Researcher: The site on this LexA repressor DNA-binding domain-containing protein mixes greasy side chains with charged ones. How can a nanobody cover the first without stranding the second?

Target: MGKNNREKNPFTRLQGQYLAYIAMYTKLHRRPPAEADLQKFFGVTPPSVHDMILTLEKRGLISRTPGRARAIEVLVPQDQLPALD

Starting nanobody, numbered sequentially: QVQLVESGGGLVQAGGSLRLSCAASGSVSRIFVYGWYRQAPGKERELVAAILRLSSLTYYADSVKGRFTISRDNAKNTVYLQMNSLKPEDTAVYYCAAFDYNSNDPYWGQGTQVTVSS

This is the structural model for those sequences.
């Protein structure tokens, strides 16, 4: 059973930017980004990226395989993602 | 539907420069990111650079960082690839691609040949 429609999978502005970037990266490269790709794109530290990824997973916005690079899947439908800034 | 037309390819000596252009027409408002890809003979098409339509955010493949610059002029619906310090390894057909939000397949241009001689 997927998430209840009532939740509407809400996310903050910054969370939306991560989701949109992961989705775009995956289309361009035909594979998910590594956390290092996110560090470079957003200009933030490794712990900041990792904390965000854990937050997105906790909120059910992505799935991931712990300990594996490039194992992120965005769970929000593309038409619900914001435009990248 | 979106049409893409590349231009600016040609023959250039190693160390030289070229500027590629990609003119987009049709339903361009649906495009969220443009990409330049290249395909050398016997190799698979690879992403070279990308730029968002509505921001200055860019991506570059490691092999071209510091030598290539992607840019756009939304008033002309045109994307550019400035290629400096060209190497024989950059020899390929270069393709412009445009992605909309709803399709996994981009729109492709016809390609423009870039040949870098030593």
């Amino acid at each position: 059973m997927g998430k209840n429609n009532r939740e509407k999978n809400p996310f903050t502005r910054l969370q939306g930017q991560y989701l949109a970037y992961i989705a775009m990266y995956t289309k361009l490269h035909r594979r998910p980004p590594a956390e290092a790709d996110l560090q470079k794109f957003f200009g933030v530290t490794p712990p900041s990226v990792h904390d965000m990824i854990l937050t997105l997973e906790k909120r059910g916005l992505i799935s991931r395989t712990p300990g594996r690079a490039r194992a992120i899947e965005v769970l929000v439908p593309q038409d619900q993602l914001p435009a990248l800034d | 539907q979106v049409q893409l037309v590349e231009s600016g390819g040609g023959l250039v000596q190693a160390g030289g420069s070229l500027r590629l252009s990609c003119a987009a027409s049709g339903s361009v408002s649906r495009i969220f990111v443009y990409g330049w890809y290249r395909q050398a003979p016997g190799k698979e098409r690879e992403l070279v650079a990308a730029i968002l339509r509505l921001s200055s955010l860019t991506y570059y493949a490691d092999s071209v960082k510091g030598r290539f610059t992607i840019s756009r002029d939304n008033a002309k619906n045109t994307v550019y690839l400035q290629m400096n310090s060209l190497k024989p390894e950059d020899t390929a057909v270069y393709y412009c691609a445009a992605f909309d939000y709803n399709s996994n397949d981009p729109y492709w241009g016809q390609g423009t040949q870039v040949t870098v001689s030593s």

Modeller: It needs close packing, plus polar partners for groups that lose their water. The structures and binding effects here may be plausible, but all are computed, not measured.

Researcher: What do the binder replacements L52G and F99M do? In CDR2, L52 rests on target L84; in CDR3, F99 lies against target K27 and L28.

Modeller: Predicted binding is weaker, and no reliable pose emerges. Losing either the leucine or the ring could cost packing.

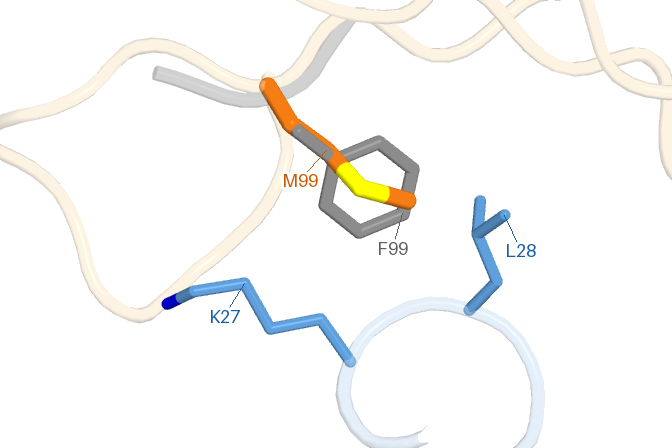
F99M overlaid on the earlier pose near K27 and L28, with the old side chain gray, the new orange and target residues blue. Here and below, any dashes link polar atoms that lie close in one sampled model; the text follows the consensus of the predictions, so the two can differ.

Researcher: And F99I with Y101L, where CDR3's Y101 touches target Q78?

Modeller: This variant scores far below the start and has no dependable pose. Branched side chains may substitute poorly for one or both flat rings.

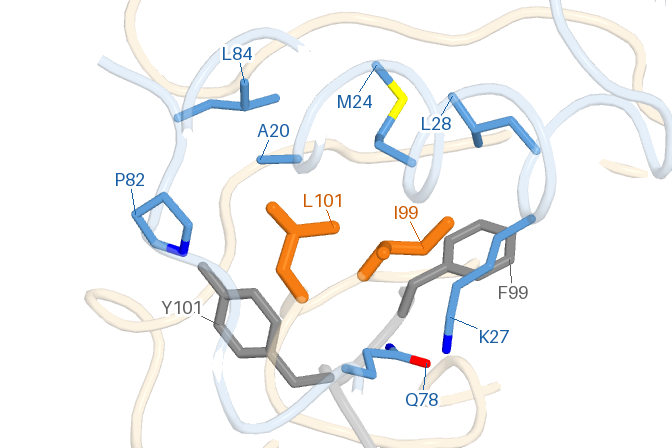
F99I and Y101L near target K27, L28 and Q78.

Researcher: What about F32Y and S55L? CDR1's F32 contacts target M24 and K27, while CDR2's S55 grazes target L84.

Modeller: Predicted binding weakens. The pose is uncertain, so contacts offer no explanation.

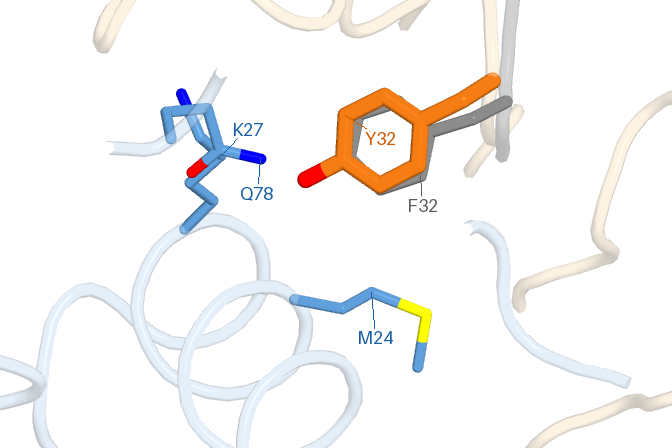
F32Y near target M24 and K27.

Researcher: Suppose F99L accompanies Y59G, in CDR2, where the tyrosine leans on target H29?

Modeller: Predicted binding is much weaker, with no convincing placement. Glycine leaves nothing to reach H29, and 99 loses its ring; either could matter.

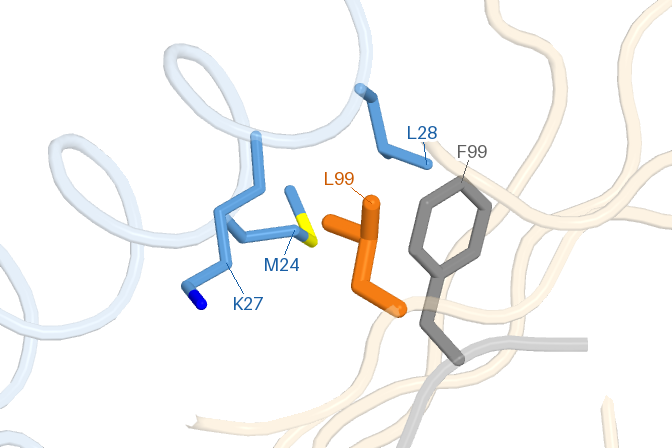
F99L near target K27 and L28.

Researcher: How do L57F and Y101K fare? CDR2's L57 meets target F41, and Y101 meets target Q78.

Modeller: They score above the start and form the new parent sequence. F57 spreads across target Y21, M24 and F41, while K101 still touches Q78. The broader ring plausibly fills that hydrophobic patch, though the lysine may contribute.

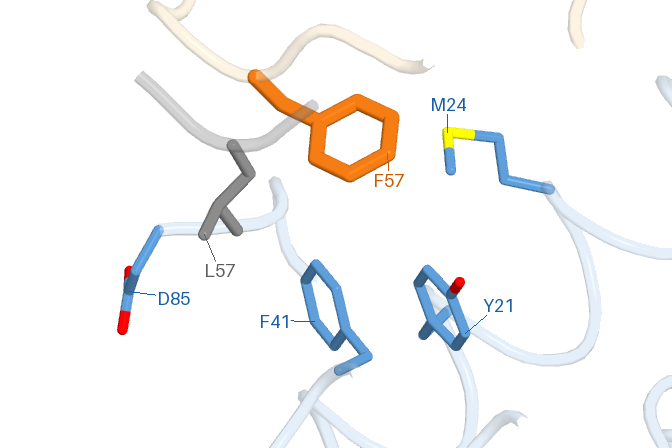
L57F near target Y21, M24 and F41.

Researcher: What if F57R replaces that ring, together with A50M, where CDR2's alanine sits on target L28?

Modeller: The variant falls below the parent sequence, and the pose shifts. M50 adds target M24. R57 hydrogen-bonds to target F41's backbone but abandons Y21 and M24. Lost ring packing or crowding at 50 may be responsible.

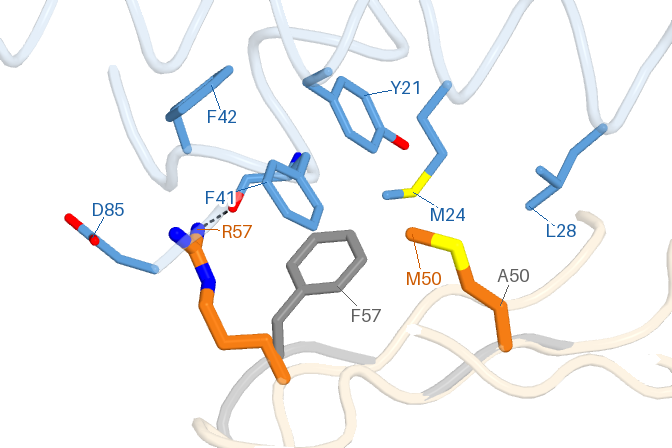
F57R and A50M near target M24, L28 and F41, with the old binder overlaid on the new pose.

Researcher: And L52R with Y59A? L52 now touches target M24 and L84, and Y59 still meets target H29.

Modeller: Far weaker binding is predicted, without a trustworthy pose. Arginine may suit those greasy neighbours badly, and alanine is probably too short for H29.

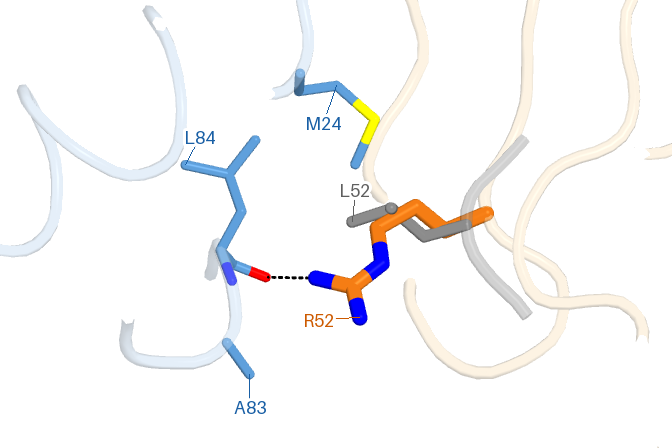
L52R near target M24 and L84.

Researcher: Within CDR3, D100 brushes target K27 and K101 lies on target Q78. What about D100E and K101W?

Modeller: They score below the parent sequence. E100 remains marginal, while W101 covers target A20, Q78 and L81 and bonds to Q78's backbone. Binder L52 loses target M24, but the contacts don't clearly explain the decline.

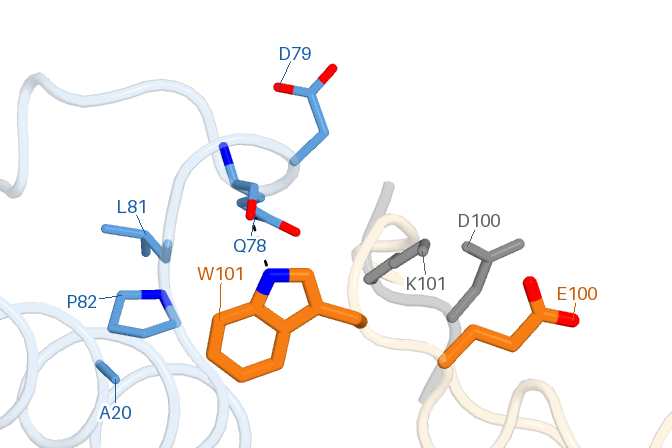
K101W and D100E near target A20, Q78 and L81.

Researcher: Take F32Q and D105W. F32 covers target M24 and K27, and CDR3's D105 forms a salt bridge with target R30.

Modeller: Predicted binding is about unchanged, so neither is kept. Q32 hydrogen-bonds to K27, W105 finds no lasting partner, and CDR3's bonds rearrange. Gains may offset losses.

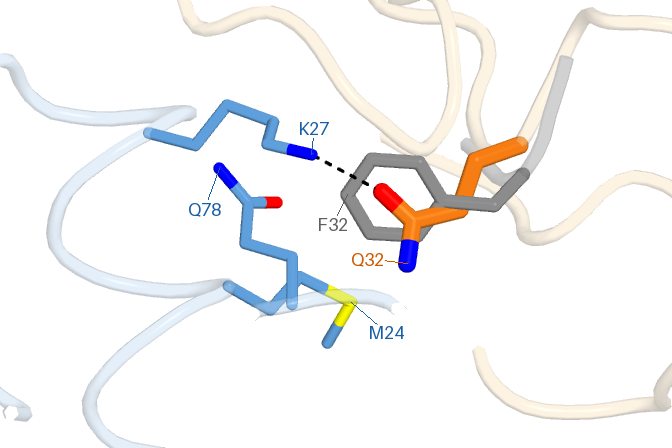
F32Q near target M24 and K27.

Researcher: How about Y59Q and F99W, changing the residues on target H29 and on target K27 and L28?

Modeller: This scores level with the parent sequence, which stays. Q59 hydrogen-bonds to target Y21 and H29, and W99 retains the phenylalanine's partners. Apparently polar bonding can serve at 59, and another ring at 99.

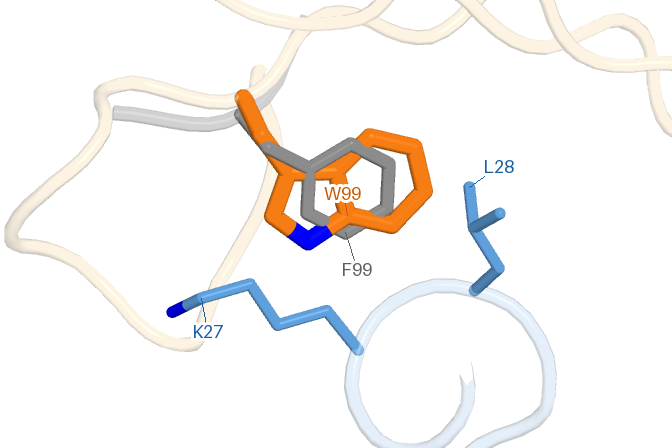
F99W near target K27 and L28.

Researcher: And L52F with K101R, enlarging the residues on target M24 and L84 and on target Q78?

Modeller: Weaker binding is predicted. F52 keeps its partners and R101 adds target D79, but binder F57 loses target Y21. Extra bulk may nudge CDR2 aside.

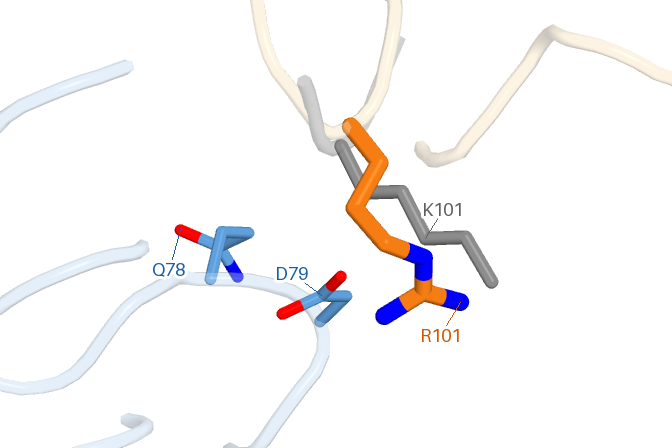
K101R near target Q78 and D79.

Researcher: What happens with Y59R, beside target H29, and S103G? That CDR3 serine's backbone bonds to target K27.

Modeller: The variant scores well below the parent sequence, and its pose is unresolved. Arginine may be unwelcome near target K40, or glycine may loosen the loop.

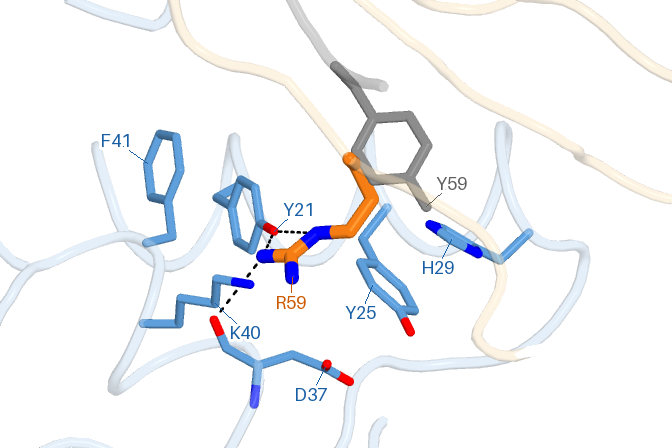
Y59R near target Y21, H29 and K40.

Researcher: S55 and D100 only skim target L84 and K27, respectively. What do S55R and D100Y do?

Modeller: Predicted binding is stronger, and both enter the parent sequence. R55 grazes target A83, and Y100 bonds to K27 through its backbone. Binder V33 gains target M24 as F57 loses it, K101 reaches target D79, and Y59 hydrogen-bonds to target H29. The benefit may come from loops settling differently.

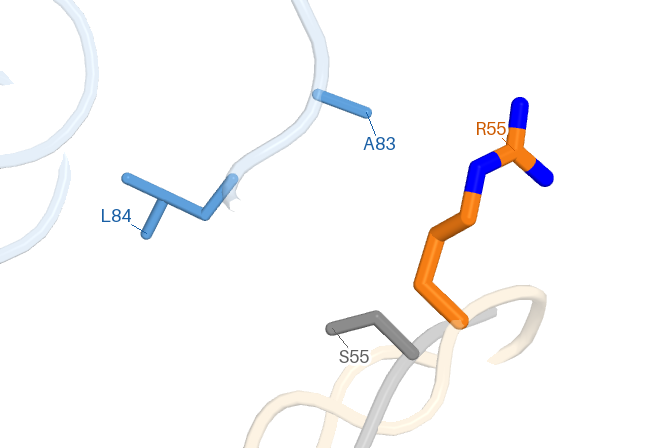
S55R near target A83 and L84.

Researcher: Then R55M, at that light A83 contact, with F99D, on target K27 and L28?

Modeller: Predicted binding becomes much weaker. M55 settles on A83. D99 gains a salt bridge with target R30 but leaves L28, and binder N102 loses target D79. The charge pair probably cannot repay the lost hydrophobic cover.

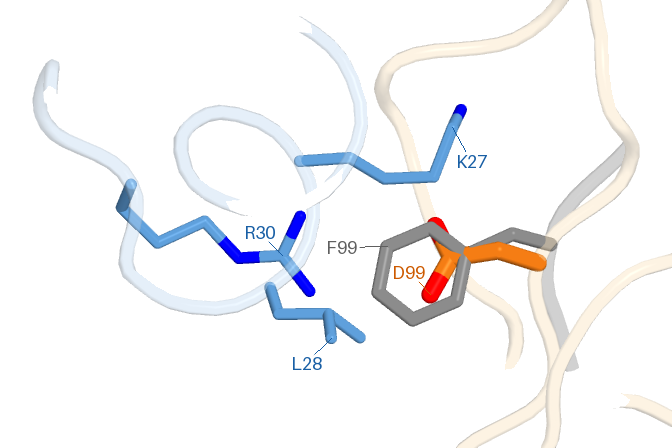
F99D near target K27, L28 and R30.

Researcher: What of L52T and S56N in CDR2? L52 now rests on target M24, and S56 has no regular partner.

Modeller: They score above the parent sequence and are carried forward. T52 scarcely meets M24 and N56 stays unengaged, but binder F57 regains M24. Perhaps threonine makes room for the ring while retaining some shape, which glycine would lack.

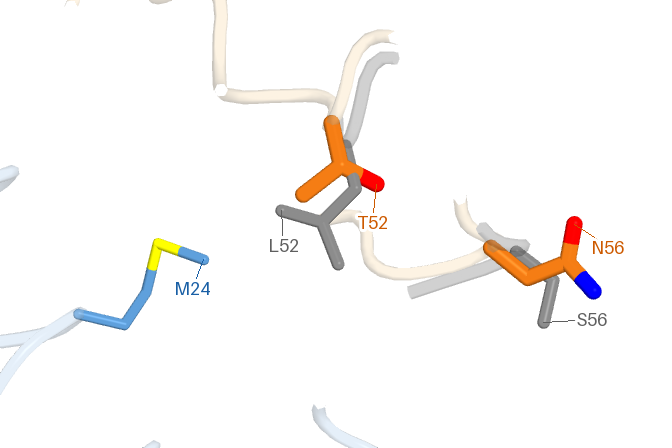
L52T and S56N near target M24.

Researcher: And Y59D with N104L? Y59 lies on target H29. CDR3's N104 hydrogen-bonds to target K27 and Q78 and, through its backbone, R30.

Modeller: Binding is predicted to be far weaker. D59 only brushes target Y21, and L104 touches target T26 and K27 without those bonds. Binder K101 and N102 also lose backbone partners, suggesting an interdependent polar network, though losing H29 may matter too.

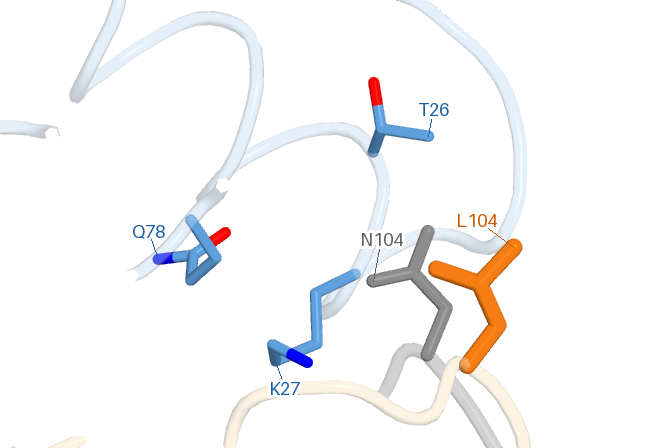
N104L near target T26, K27 and Q78.

Researcher: What if N104F replaces that same asparagine, alongside N102Q? CDR3's N102 lies against target D79 and bonds to its backbone.

Modeller: The pair scores below the parent sequence. Q102 hardly touches D79. F104 rests on target T26 and R30, keeping the backbone bond but losing K27 and Q78. The short amides seem better fitted here.

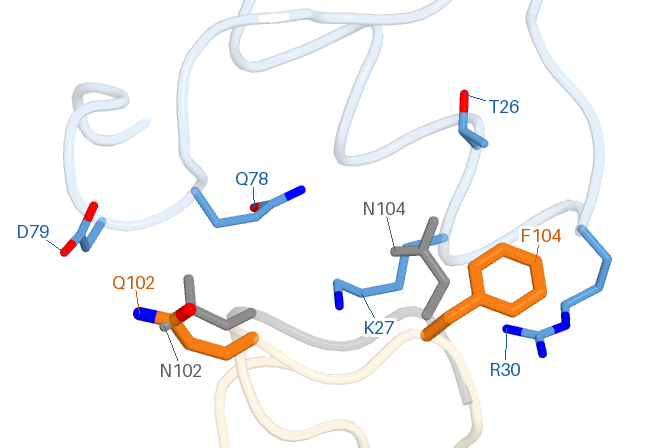
N104F and N102Q near target T26, R30 and D79.

Researcher: How about F99Y and K101I? F99 covers target K27 and L28. K101 touches target Q78 and D79 and bonds to target K27 and L81.

Modeller: Predicted binding is essentially unchanged, and the parent sequence stands. Y99 keeps the packing and bonds to K27's backbone, while I101 loses only L81. A positive charge at 101 appears dispensable in this pairing.

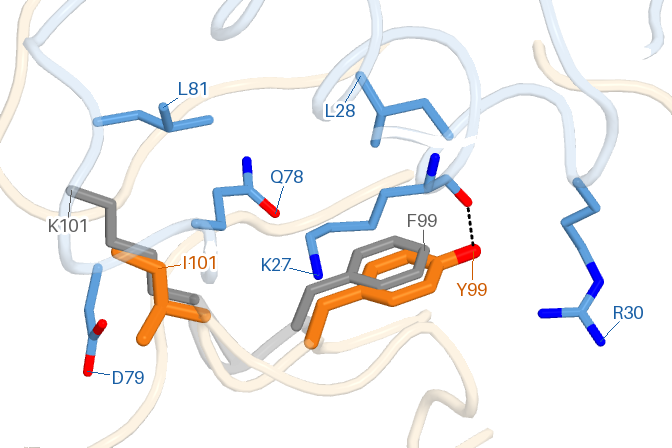
K101I and F99Y near target K27, L28, Q78 and D79.

Researcher: Which design comes out best overall?

Modeller: The one carrying L52T, S55R, S56N, L57F, D100Y and Y101K. It scores far above the start, with a confidently modelled interface: QVQLVESGGGLVQAGGSLRLSCAASGSVSRIFVYGWYRQAPGKERELVAAITRLRNFTYYADSVKGRFTISRDNAKNTVYLQMNSLKPEDTAVYYCAAFYKNSNDPYWGQGTQVTVSS

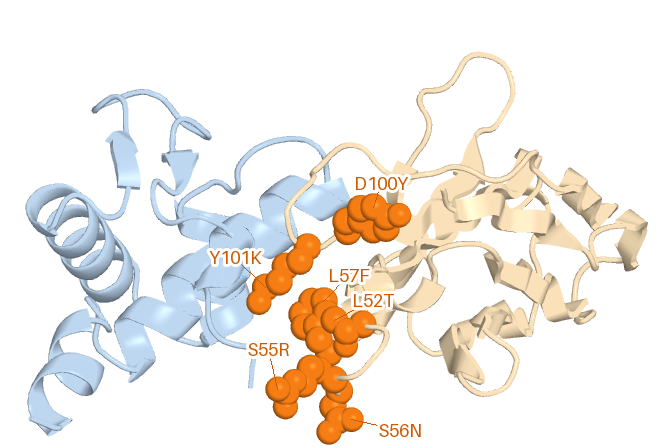
The final complex, with the target pale blue, the binder pale orange and changed side chains as orange spheres.

Researcher: So what does this target want?

Modeller: The predictions favor an aromatic ring at binder 99 over target K27 and L28, and phenylalanine at 57 across target Y21, M24, F41 and L84. Binder V33, Y37, L47 and A50 also surround target L28. Position 59 suits tyrosine or glutamine, both able to engage target H29, and 52 suits a modest threonine. In CDR3, backbone bonds hold target K27, while asparagines at 102 and 104 reach target D79, K27 and Q78.

They disfavor non-aromatic residues at 99, tiny or charged ones at 59, glycine or bulk at 52, and hydrophobic ones at 104. Because replacements came in pairs, each preference is an inference.